Mutating a nanobody against the sulfurtransferase subunit TusB

Target, TusB from a Thorarchaeota archaeon: MKVVLVKVLIWISDECKSLFEVVDGIKKSGNEVGLLLVQDGVFQADKGNPCSKGVMKLGVPVYAARPHVQERGLEGRLTPGVSLVDFGDMVDLAMDKYEMIVSL

Starting nanobody: QVQLVESGGGLVQAGGSLRLACIASGRTLDFDILAWFRQAPGKEREFVAAIFVLFGATYYGESVKGRFTISRDNAKNTVYLQMNRLKPEDTAVYFCAAVRIVPPGAPLTSRQGFWGQGTQVTVSS

Structure prediction before any mutation:
């Protein structure tokens, strides 16, 4: 029998946080991981932020809350590959695309 | 075990109002996201409104903005959807949804999103 795959969405509100060990551990257990950047966490999608390279190197889907990006003036500064989502999309991610939502 | 129960649906004339309630049985309504969705026959589920507790923010779908209001009453463990100026196109089954965000170390087998069974709203012309 194979281990049941869990789709995990990591909810990130800190603008500079090391995620590698947590994400790597979840992936090695056969689970899927996505990242949702909210509030100050959206600064991790700012291409001028030294921490943003670490986030993109994780090799998982990265989403950022559009209202929070707009409030912080980051629309023209986003790292390529980040998906902007509205609040309705965030609920759909939490309810449909992912099964477990973890804050860090 | 959490079960979300919607109430307040029914038949109403166009231009009327209804107030839907969603109550979590078995524990406090202690969720990080509270939302309403709706689904009309033959259509995909549509986002209606949400409270993001962590942000202190509410958000509405474009088709209901200005007419619907989401709120919660922590003392009653209830989330509400006040629906004003109802139109026939608001006819749908309305679903409550809730999400709990867990800290690191929680069991990865835990399910943290919950749906209610839905309540029918019918708006006649």
């Amino acid at each position: 029998m194979k281990v049941v795959l869990v789709k995990v969405l990591i909810w990130i509100s800190d603008e500079c946080k090391s995620l590698f060990e947590v994400v790597d551990g979840i992936k090695k257990s056969g689970n899927e991981v996505g990242l949702l950047l909210v509030q100050d966490g959206v600064f991790q999608a700012d291409k001028g932020n030294p921490c943003s390279k670490g986030v993109m190197k994780l090799g998982v889907p990265v989403y950022a809350a559009r209202p929070h990006v707009q409030e912080r003036g980051l629309e023209g500064r986003l790292t390529p590959g980040v998906s902007l989502v509205d609040f309705g999309d965030m609920v759909d991610l939490a309810m449909d695309k992912y099964e477990m939502i973890v804050s860090l | 075990q959490v079960q979300l129960v919607e109430s307040g649906g029914g038949l109403v004339q166009a231009g009327g109002s209804l107030r839907l309630a969603c109550i979590a049985s078995g524990r406090t309504l202690d969720f990080d996201i509270l939302a309403w969705f709706r689904q009309a026959p033959g259509k995909e589920r549509e986002f209606v409104a949400a409270i993001f507790v962590l942000f202190g923010a509410t958000y509405y779908g474009e088709s209901v903005k200005g007419r619907f209001t989401i709120s919660r009453d922590n003392a009653k463990n209830t989330v509400y959807l006040q629906m004003n100026r109802l139109k026939p196109e608001d006819t749908a089954v309305y679903f409550c949804a809730a999400v709990r965000i867990v800290p690191p170390g929680a069991p990865l087998t835990s399910r943290q999103g919950f749906w209610g069974q839905g309540t029918q709203v019918t708006v006649s012309s």

Both chains are numbered sequentially, not by an antibody scheme. The site on TusB includes a helical stretch from Phe87 to Asp96, nearby Trp11, Val38, Gln39 and His68, and a strand from Met100 to Ser103. The nanobody's CDR2 sits by target Trp11 and Phe87, its framework lies on the helix, and its CDR3 follows the strand. All structures and changes in binding here are predictions, not measurements. Each trial mutates the parent sequence, the best nanobody so far, and is compared with it.

Trial 1 combines A35T, F55Y and V99F. Ala35 grazes target Val91, Phe55 nestles among target Trp11, Val38, Gln39, His68, Phe87 and Met90, and Val99 rests on target Ala94 and Met95. The variant is inferior by the score. Phe99 adds target Val91 and Thr35 has no steady partner, while Tyr55 touches only target Ser13 and Gln39. Its hydroxyl may suit the largely nonpolar pocket poorly, though any of the mutations could contribute.

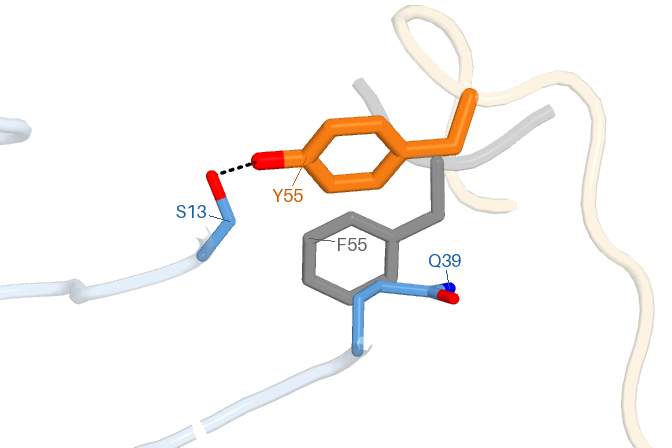
F55Y near target Ser13 and Gln39, with the old binder laid onto the new pose, the old side chain gray, the new one orange and target residues blue. Here and below, any dashes link polar atoms that lie close in one sampled model; the text follows the consensus of the predictions, so the two can differ.

Trial 2 pairs F55M, in that same pocket, with T109G, at a CDR3 residue with no steady target contact. The pair is superior by the score and becomes the parent sequence. Met55 keeps target Trp11, Val38, Gln39 and His68, and Gly109 brushes target Val6 and Met100. Methionine may adapt to the pocket, or glycine may let the loop settle closer.

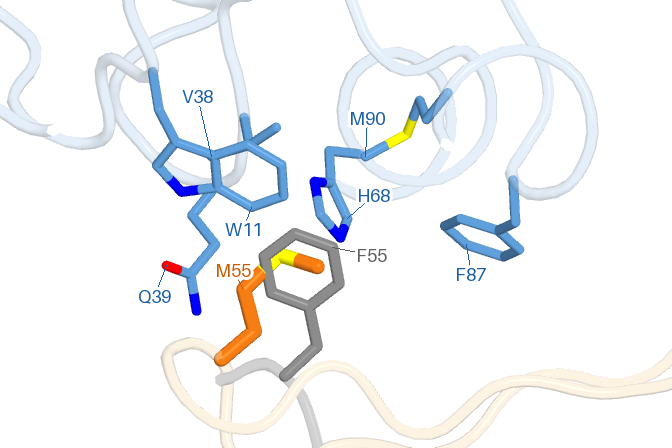
F55M among target Trp11, Val38, Gln39, His68, Phe87 and Met90.

Trial 3 makes I101M and G109S. Binder Ile101 lies against target Trp11, Ile101, Val102 and Ser103, and Gly109 is near target Val6 and Met100. By the score, the result is inferior. Met101 retains only target Trp11 and Ile101, Ser109 loses target Val6, and binder Met55 leaves target Trp11. Isoleucine's branched shape may fit the strand better.

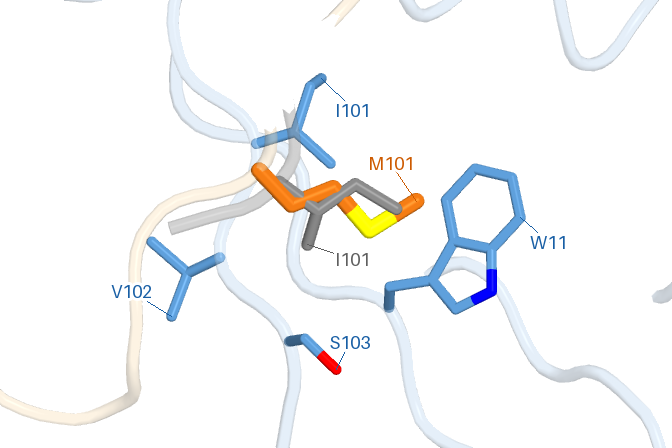
I101M beside target Trp11, Ile101, Val102 and Ser103.

Trial 4 is P103V, at a proline that skims target Val102 and Ser103. The score is essentially unchanged, and the parent sequence stays. Valine makes the same light contacts, suggesting little depends on the ring.

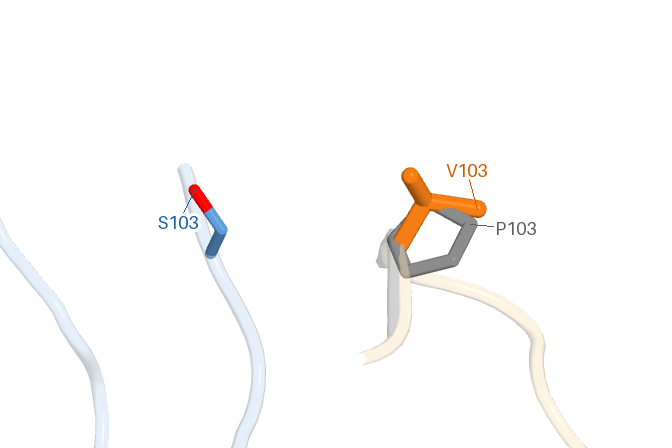
P103V next to target Ser103.

Trial 5 brings I101R, V102F and F114L. Binder Ile101 bridges target Trp11 and the strand, while Phe114 grazes target Met95. Binder Val102 touches target Met100 and Val102 and forms backbone hydrogen bonds with target Ile101 and Ser103. This combination is inferior by the score. Leu114 still grazes the helix, but Arg101 has no steady partner, and Phe102 keeps only target Met100, without the hydrogen bonds. A charge at a nonpolar position plausibly unseats the loop.

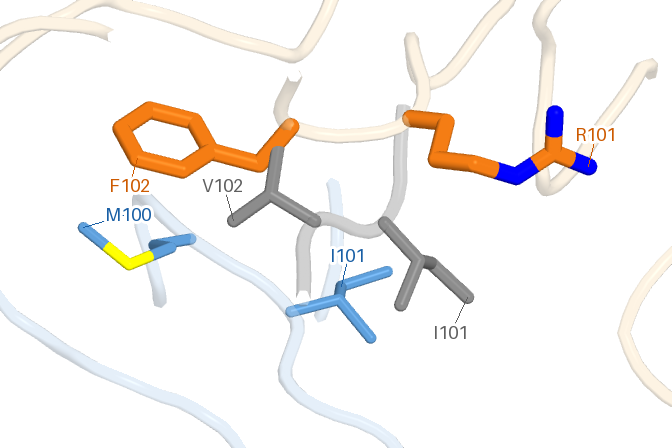
V102F and I101R near target Met100 and Ile101, with the old binder laid onto the new pose.

Trial 6 introduces I33T, Y59F and P104I. Ile33 in CDR1 contacts target Trp11, Tyr59 contacts target Phe87, and Pro104 contacts target Ser103 and Leu104. The score rates the variant inferior. Phe59 keeps its partner, and Ile104 reaches target Val22, Val102 and Leu104, with a backbone hydrogen bond to target Ser103. Thr33, however, gives up target Trp11, which may outweigh those gains.

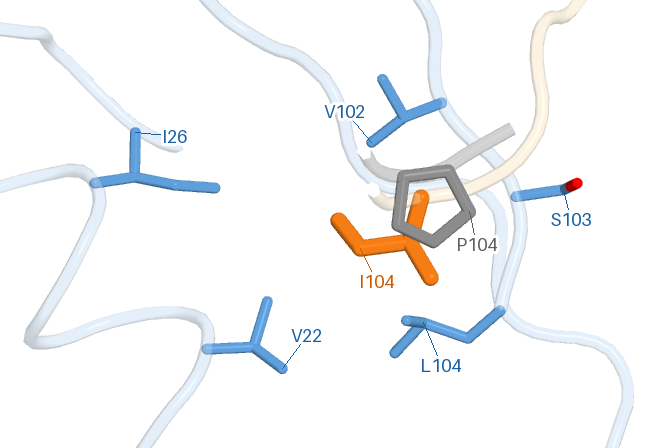
P104I among target Val22, Ile26, Val102, Ser103 and Leu104.

Trial 7 is P103S, again at the proline skimming target Val102 and Ser103. It is level with the parent sequence by the score and is not kept. Serine touches both just as lightly, so this position seems tolerant of polarity too.

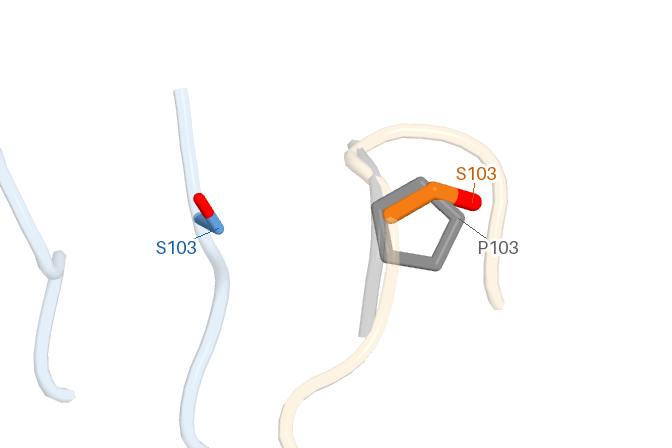
P103S next to target Ser103.

Trial 8 tests L54F, at a CDR2 leucine with no steady contact in the parent sequence. It proves inferior by the score. Phe54 reaches target Trp11, but binder Met55 loses it. The ring seems to displace a useful neighbour.

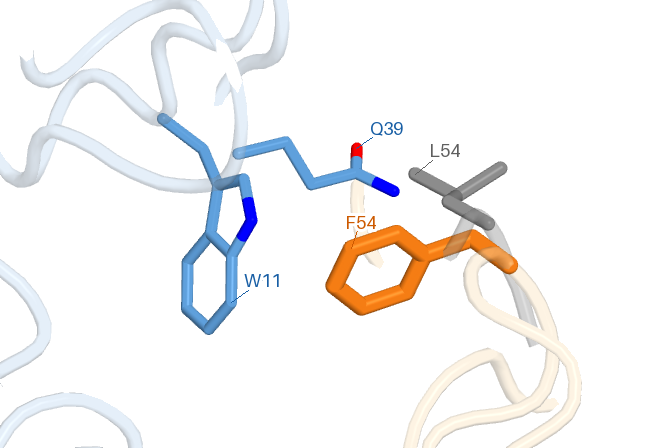
L54F near target Trp11 and Gln39.

Trial 9 takes V102F alone, replacing the valine that pairs with the target strand and touches target Met100 and Val102. The score barely moves, and the parent sequence stands. Phe102 keeps the backbone bonds and target Met100, though binder Leu108 loses that methionine. The backbone probably matters most here, which points to the other mutations in trial 5, especially I101R.

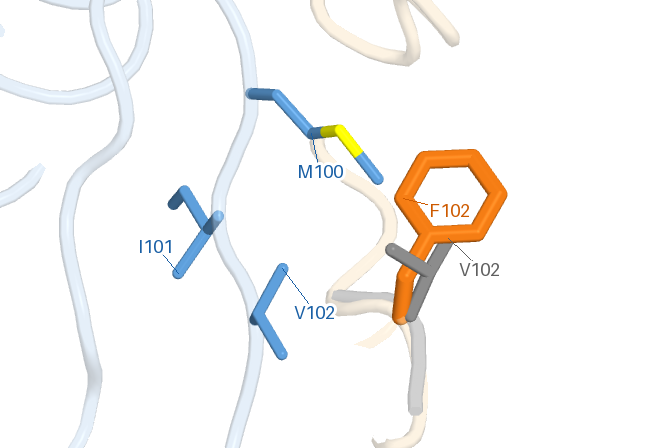
V102F beside target Met100, Ile101 and Val102.

Trial 10 is V99A, shortening the side chain on target Ala94 and Met95. The two sequences are comparable by the score, so the valine stays. Ala99 only brushes target Met95 and Ile101, while binder Trp115 gains a hydrogen bond to target Asp96, perhaps offsetting the lost packing.

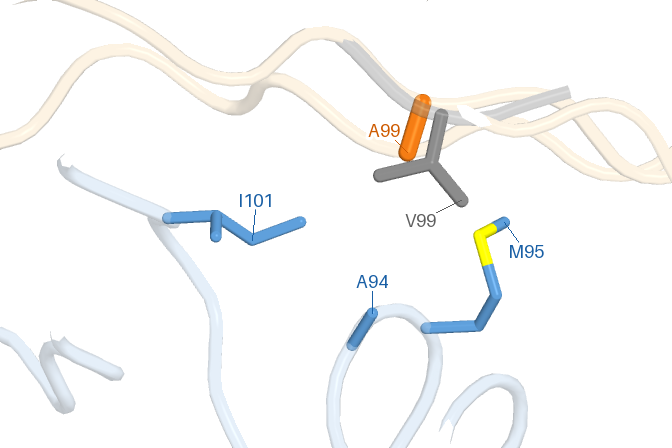
V99A near target Ala94, Met95 and Ile101.

Trial 11 combines M55I, Y59W and F114P. Met55 occupies the pocket by target Trp11, Tyr59 rests on target Phe87, and Phe114 grazes target Met95. The variant is far inferior by the score. Ile55 trades target Trp11 for Phe87, Trp59 adds target Gly88, and Pro114 has no steady contact. Binder Ile33 also loses target Trp11. Uncovering that tryptophan may be costly, and proline could distort the base of CDR3.

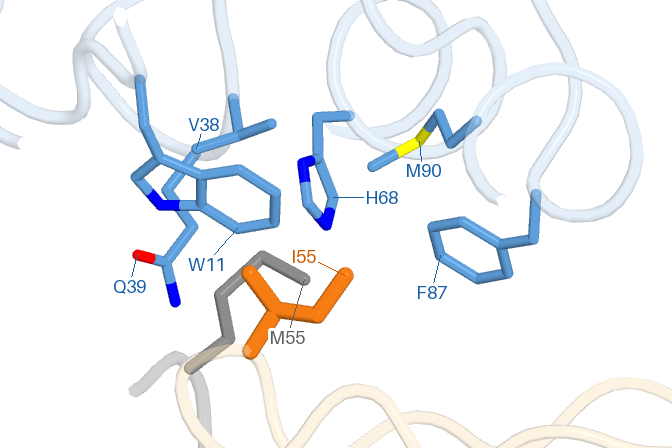
M55I among target Trp11, Val38, Gln39, His68, Phe87 and Met90.

Trial 12 makes I101T, L108P and S110G. Binder Ile101 spans target Trp11 and the strand, Leu108 contacts target Met100, and Ser110 grazes target Glu99. The outcome is inferior by the score. Thr101 holds only target Ile101, Pro108 moves to target Val6, and Gly110 loses contact. Threonine is branched but probably too small and polar to stand in for isoleucine.

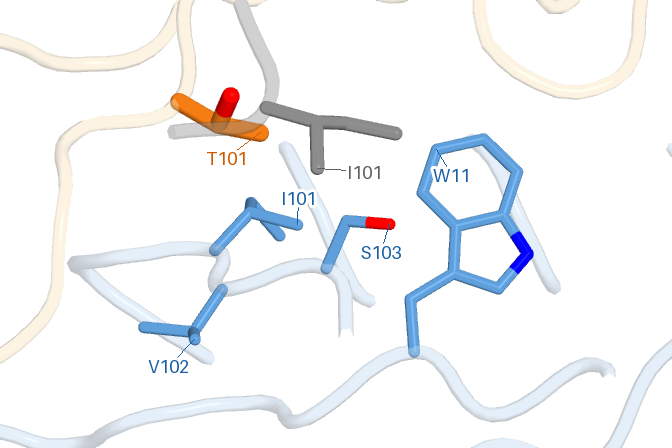
I101T beside target Trp11, Ile101, Val102 and Ser103.

Trial 13 pairs F52M with Y59F. Phe52 lies against target Trp11, Phe87, Met90 and Val91, and Tyr59 against target Phe87. By the score, the pair is inferior. Phe59 keeps its contact, whereas Met52 loses target Trp11 and Val91. A broad ring likely spans this patch better, although neither mutation is isolated.

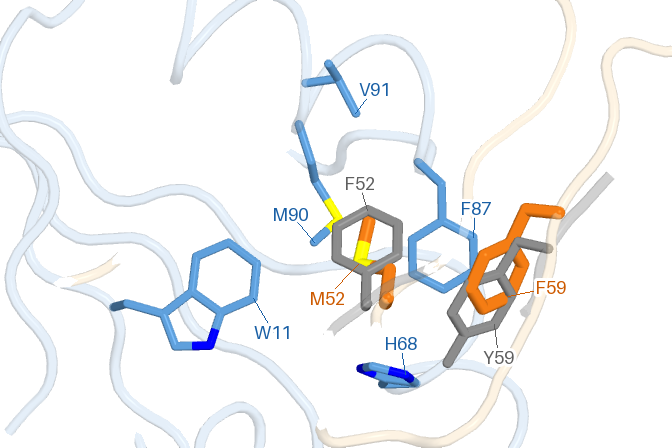
F52M and Y59F near target Trp11, His68, Phe87, Met90 and Val91.

Trial 14 introduces I101L, between target Trp11 and the strand, and A106I, at an alanine brushing target Met100. The score marks it as far inferior. Leu101 keeps target Trp11, Ile101 and Ser103 but loses target Val102, and Ile106 has no steady partner. These small contact changes do not explain so large a drop.

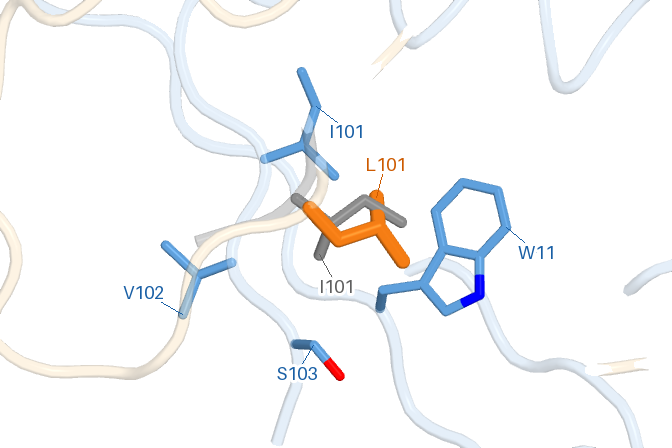
I101L beside target Trp11, Ile101, Val102 and Ser103.

Trial 15 is S110K, at the serine grazing target Glu99. It is superior by the score and is carried forward. Lys110 only lightly touches target Glu99 and Met100, and binder Val102 loses target Met100. No salt bridge appears, so attraction to the nearby acidic surface is a tentative explanation.

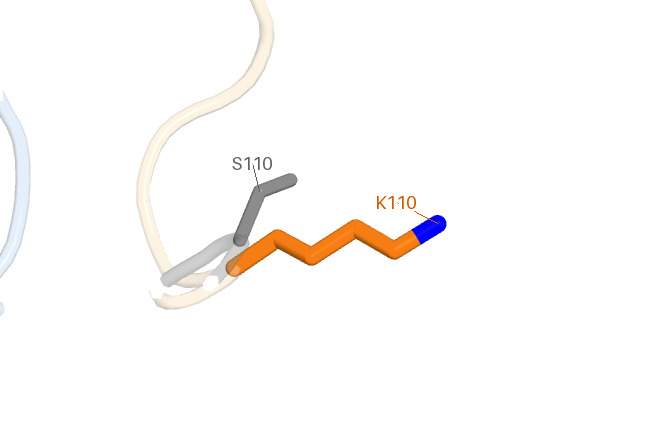
S110K, with no target residue close enough to be drawn.

Trial 16 brings I33R, G109V and G113K. The old residues make light contacts: Ile33 with target Trp11 and Val91, Gly109 with target Val6 and Met100, and Gly113 with target Met95. The result is far inferior by the score. Arg33 hydrogen-bonds to the backbone of target Ala94, Lys113 forms a salt bridge with target Asp96, and Val109 loses contact. The pose shifts, and binder Arg45 loses its own bridge to target Asp96. The bulkier residues may gain their bonds at the expense of the overall fit.

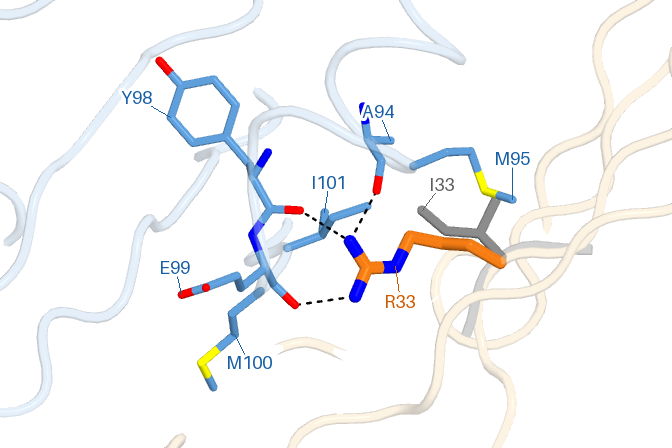
I33R near target Ala94, Met95, Met100 and Ile101, with the old binder laid onto the new pose.

Trial 17 combines M55F, V102H and Q112S. Met55 sits in the CDR2 pocket, now also touching target Phe87, binder Val102 pairs with the strand, and Gln112 grazes target Glu99 and Met100. The variant is superior by the score and becomes the parent sequence. Phe55 regains target Met90. His102 keeps the backbone pairing, adds a hydrogen bond to target Ser103 and contacts target Met100. Ser112 lies against target Met100 and Ile101, hydrogen-bonding to the backbones of target Glu99 and Ile101. Binder Arg45 loses its bridge to target Asp92. Fuller bonding along the strand likely helps, but no mutation can claim sole credit.

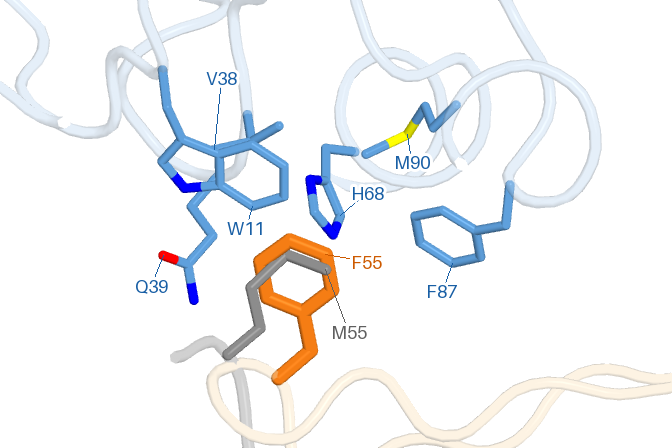
M55F among target Trp11, Val38, Gln39, His68, Phe87 and Met90.

Trial 18 tests F55Y alone, on the ring filling the pocket between target Trp11 and Met90. The score finds it inferior. Tyr55 hydrogen-bonds to target Trp11 and touches target Gln39 and His68, but loses target Val38, Phe87 and Met90. As trial 1 suggested, accommodating the hydroxyl appears to cost nonpolar packing.

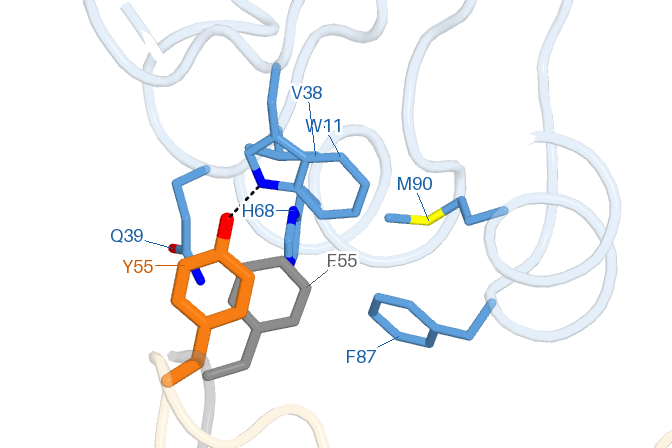
F55Y among target Trp11, Val38, Gln39, His68, Phe87 and Met90.

The best design comes from trial 17 and carries V102H, T109G, S110K and Q112S, with Phe55 restored. It is far superior to the start by the score, and its predicted interface is confident.

Final nanobody: QVQLVESGGGLVQAGGSLRLACIASGRTLDFDILAWFRQAPGKEREFVAAIFVLFGATYYGESVKGRFTISRDNAKNTVYLQMNRLKPEDTAVYFCAAVRIHPPGAPLGKRSGFWGQGTQVTVSS

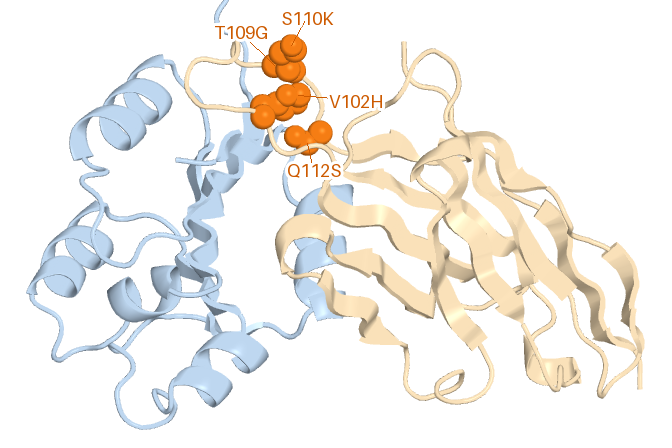
The final complex, with the target pale blue, the binder pale orange and side chains that differ from the start as orange spheres.

The predictions favor nonpolar cover for target Trp11 and the helix: binder Ile33, Phe52, and phenylalanine or methionine at 55, supported by Phe37, Phe47, Tyr59 and Trp115. Along the target strand they favor binder Ile101, intact backbone pairing at 102, where several side chains fit, and a small hydrogen-bonding serine at 112. Binder Gly109 and Lys110 accompany predicted gains, while 103 is tolerant and 99 accepts alanine. They disfavor Tyr55 and Phe54 in the binder and, less certainly because other mutations came along, any tested replacement of its Ile33, Phe52 or Ile101. A new polar bond is not expected to help if it disturbs the packing or the pose.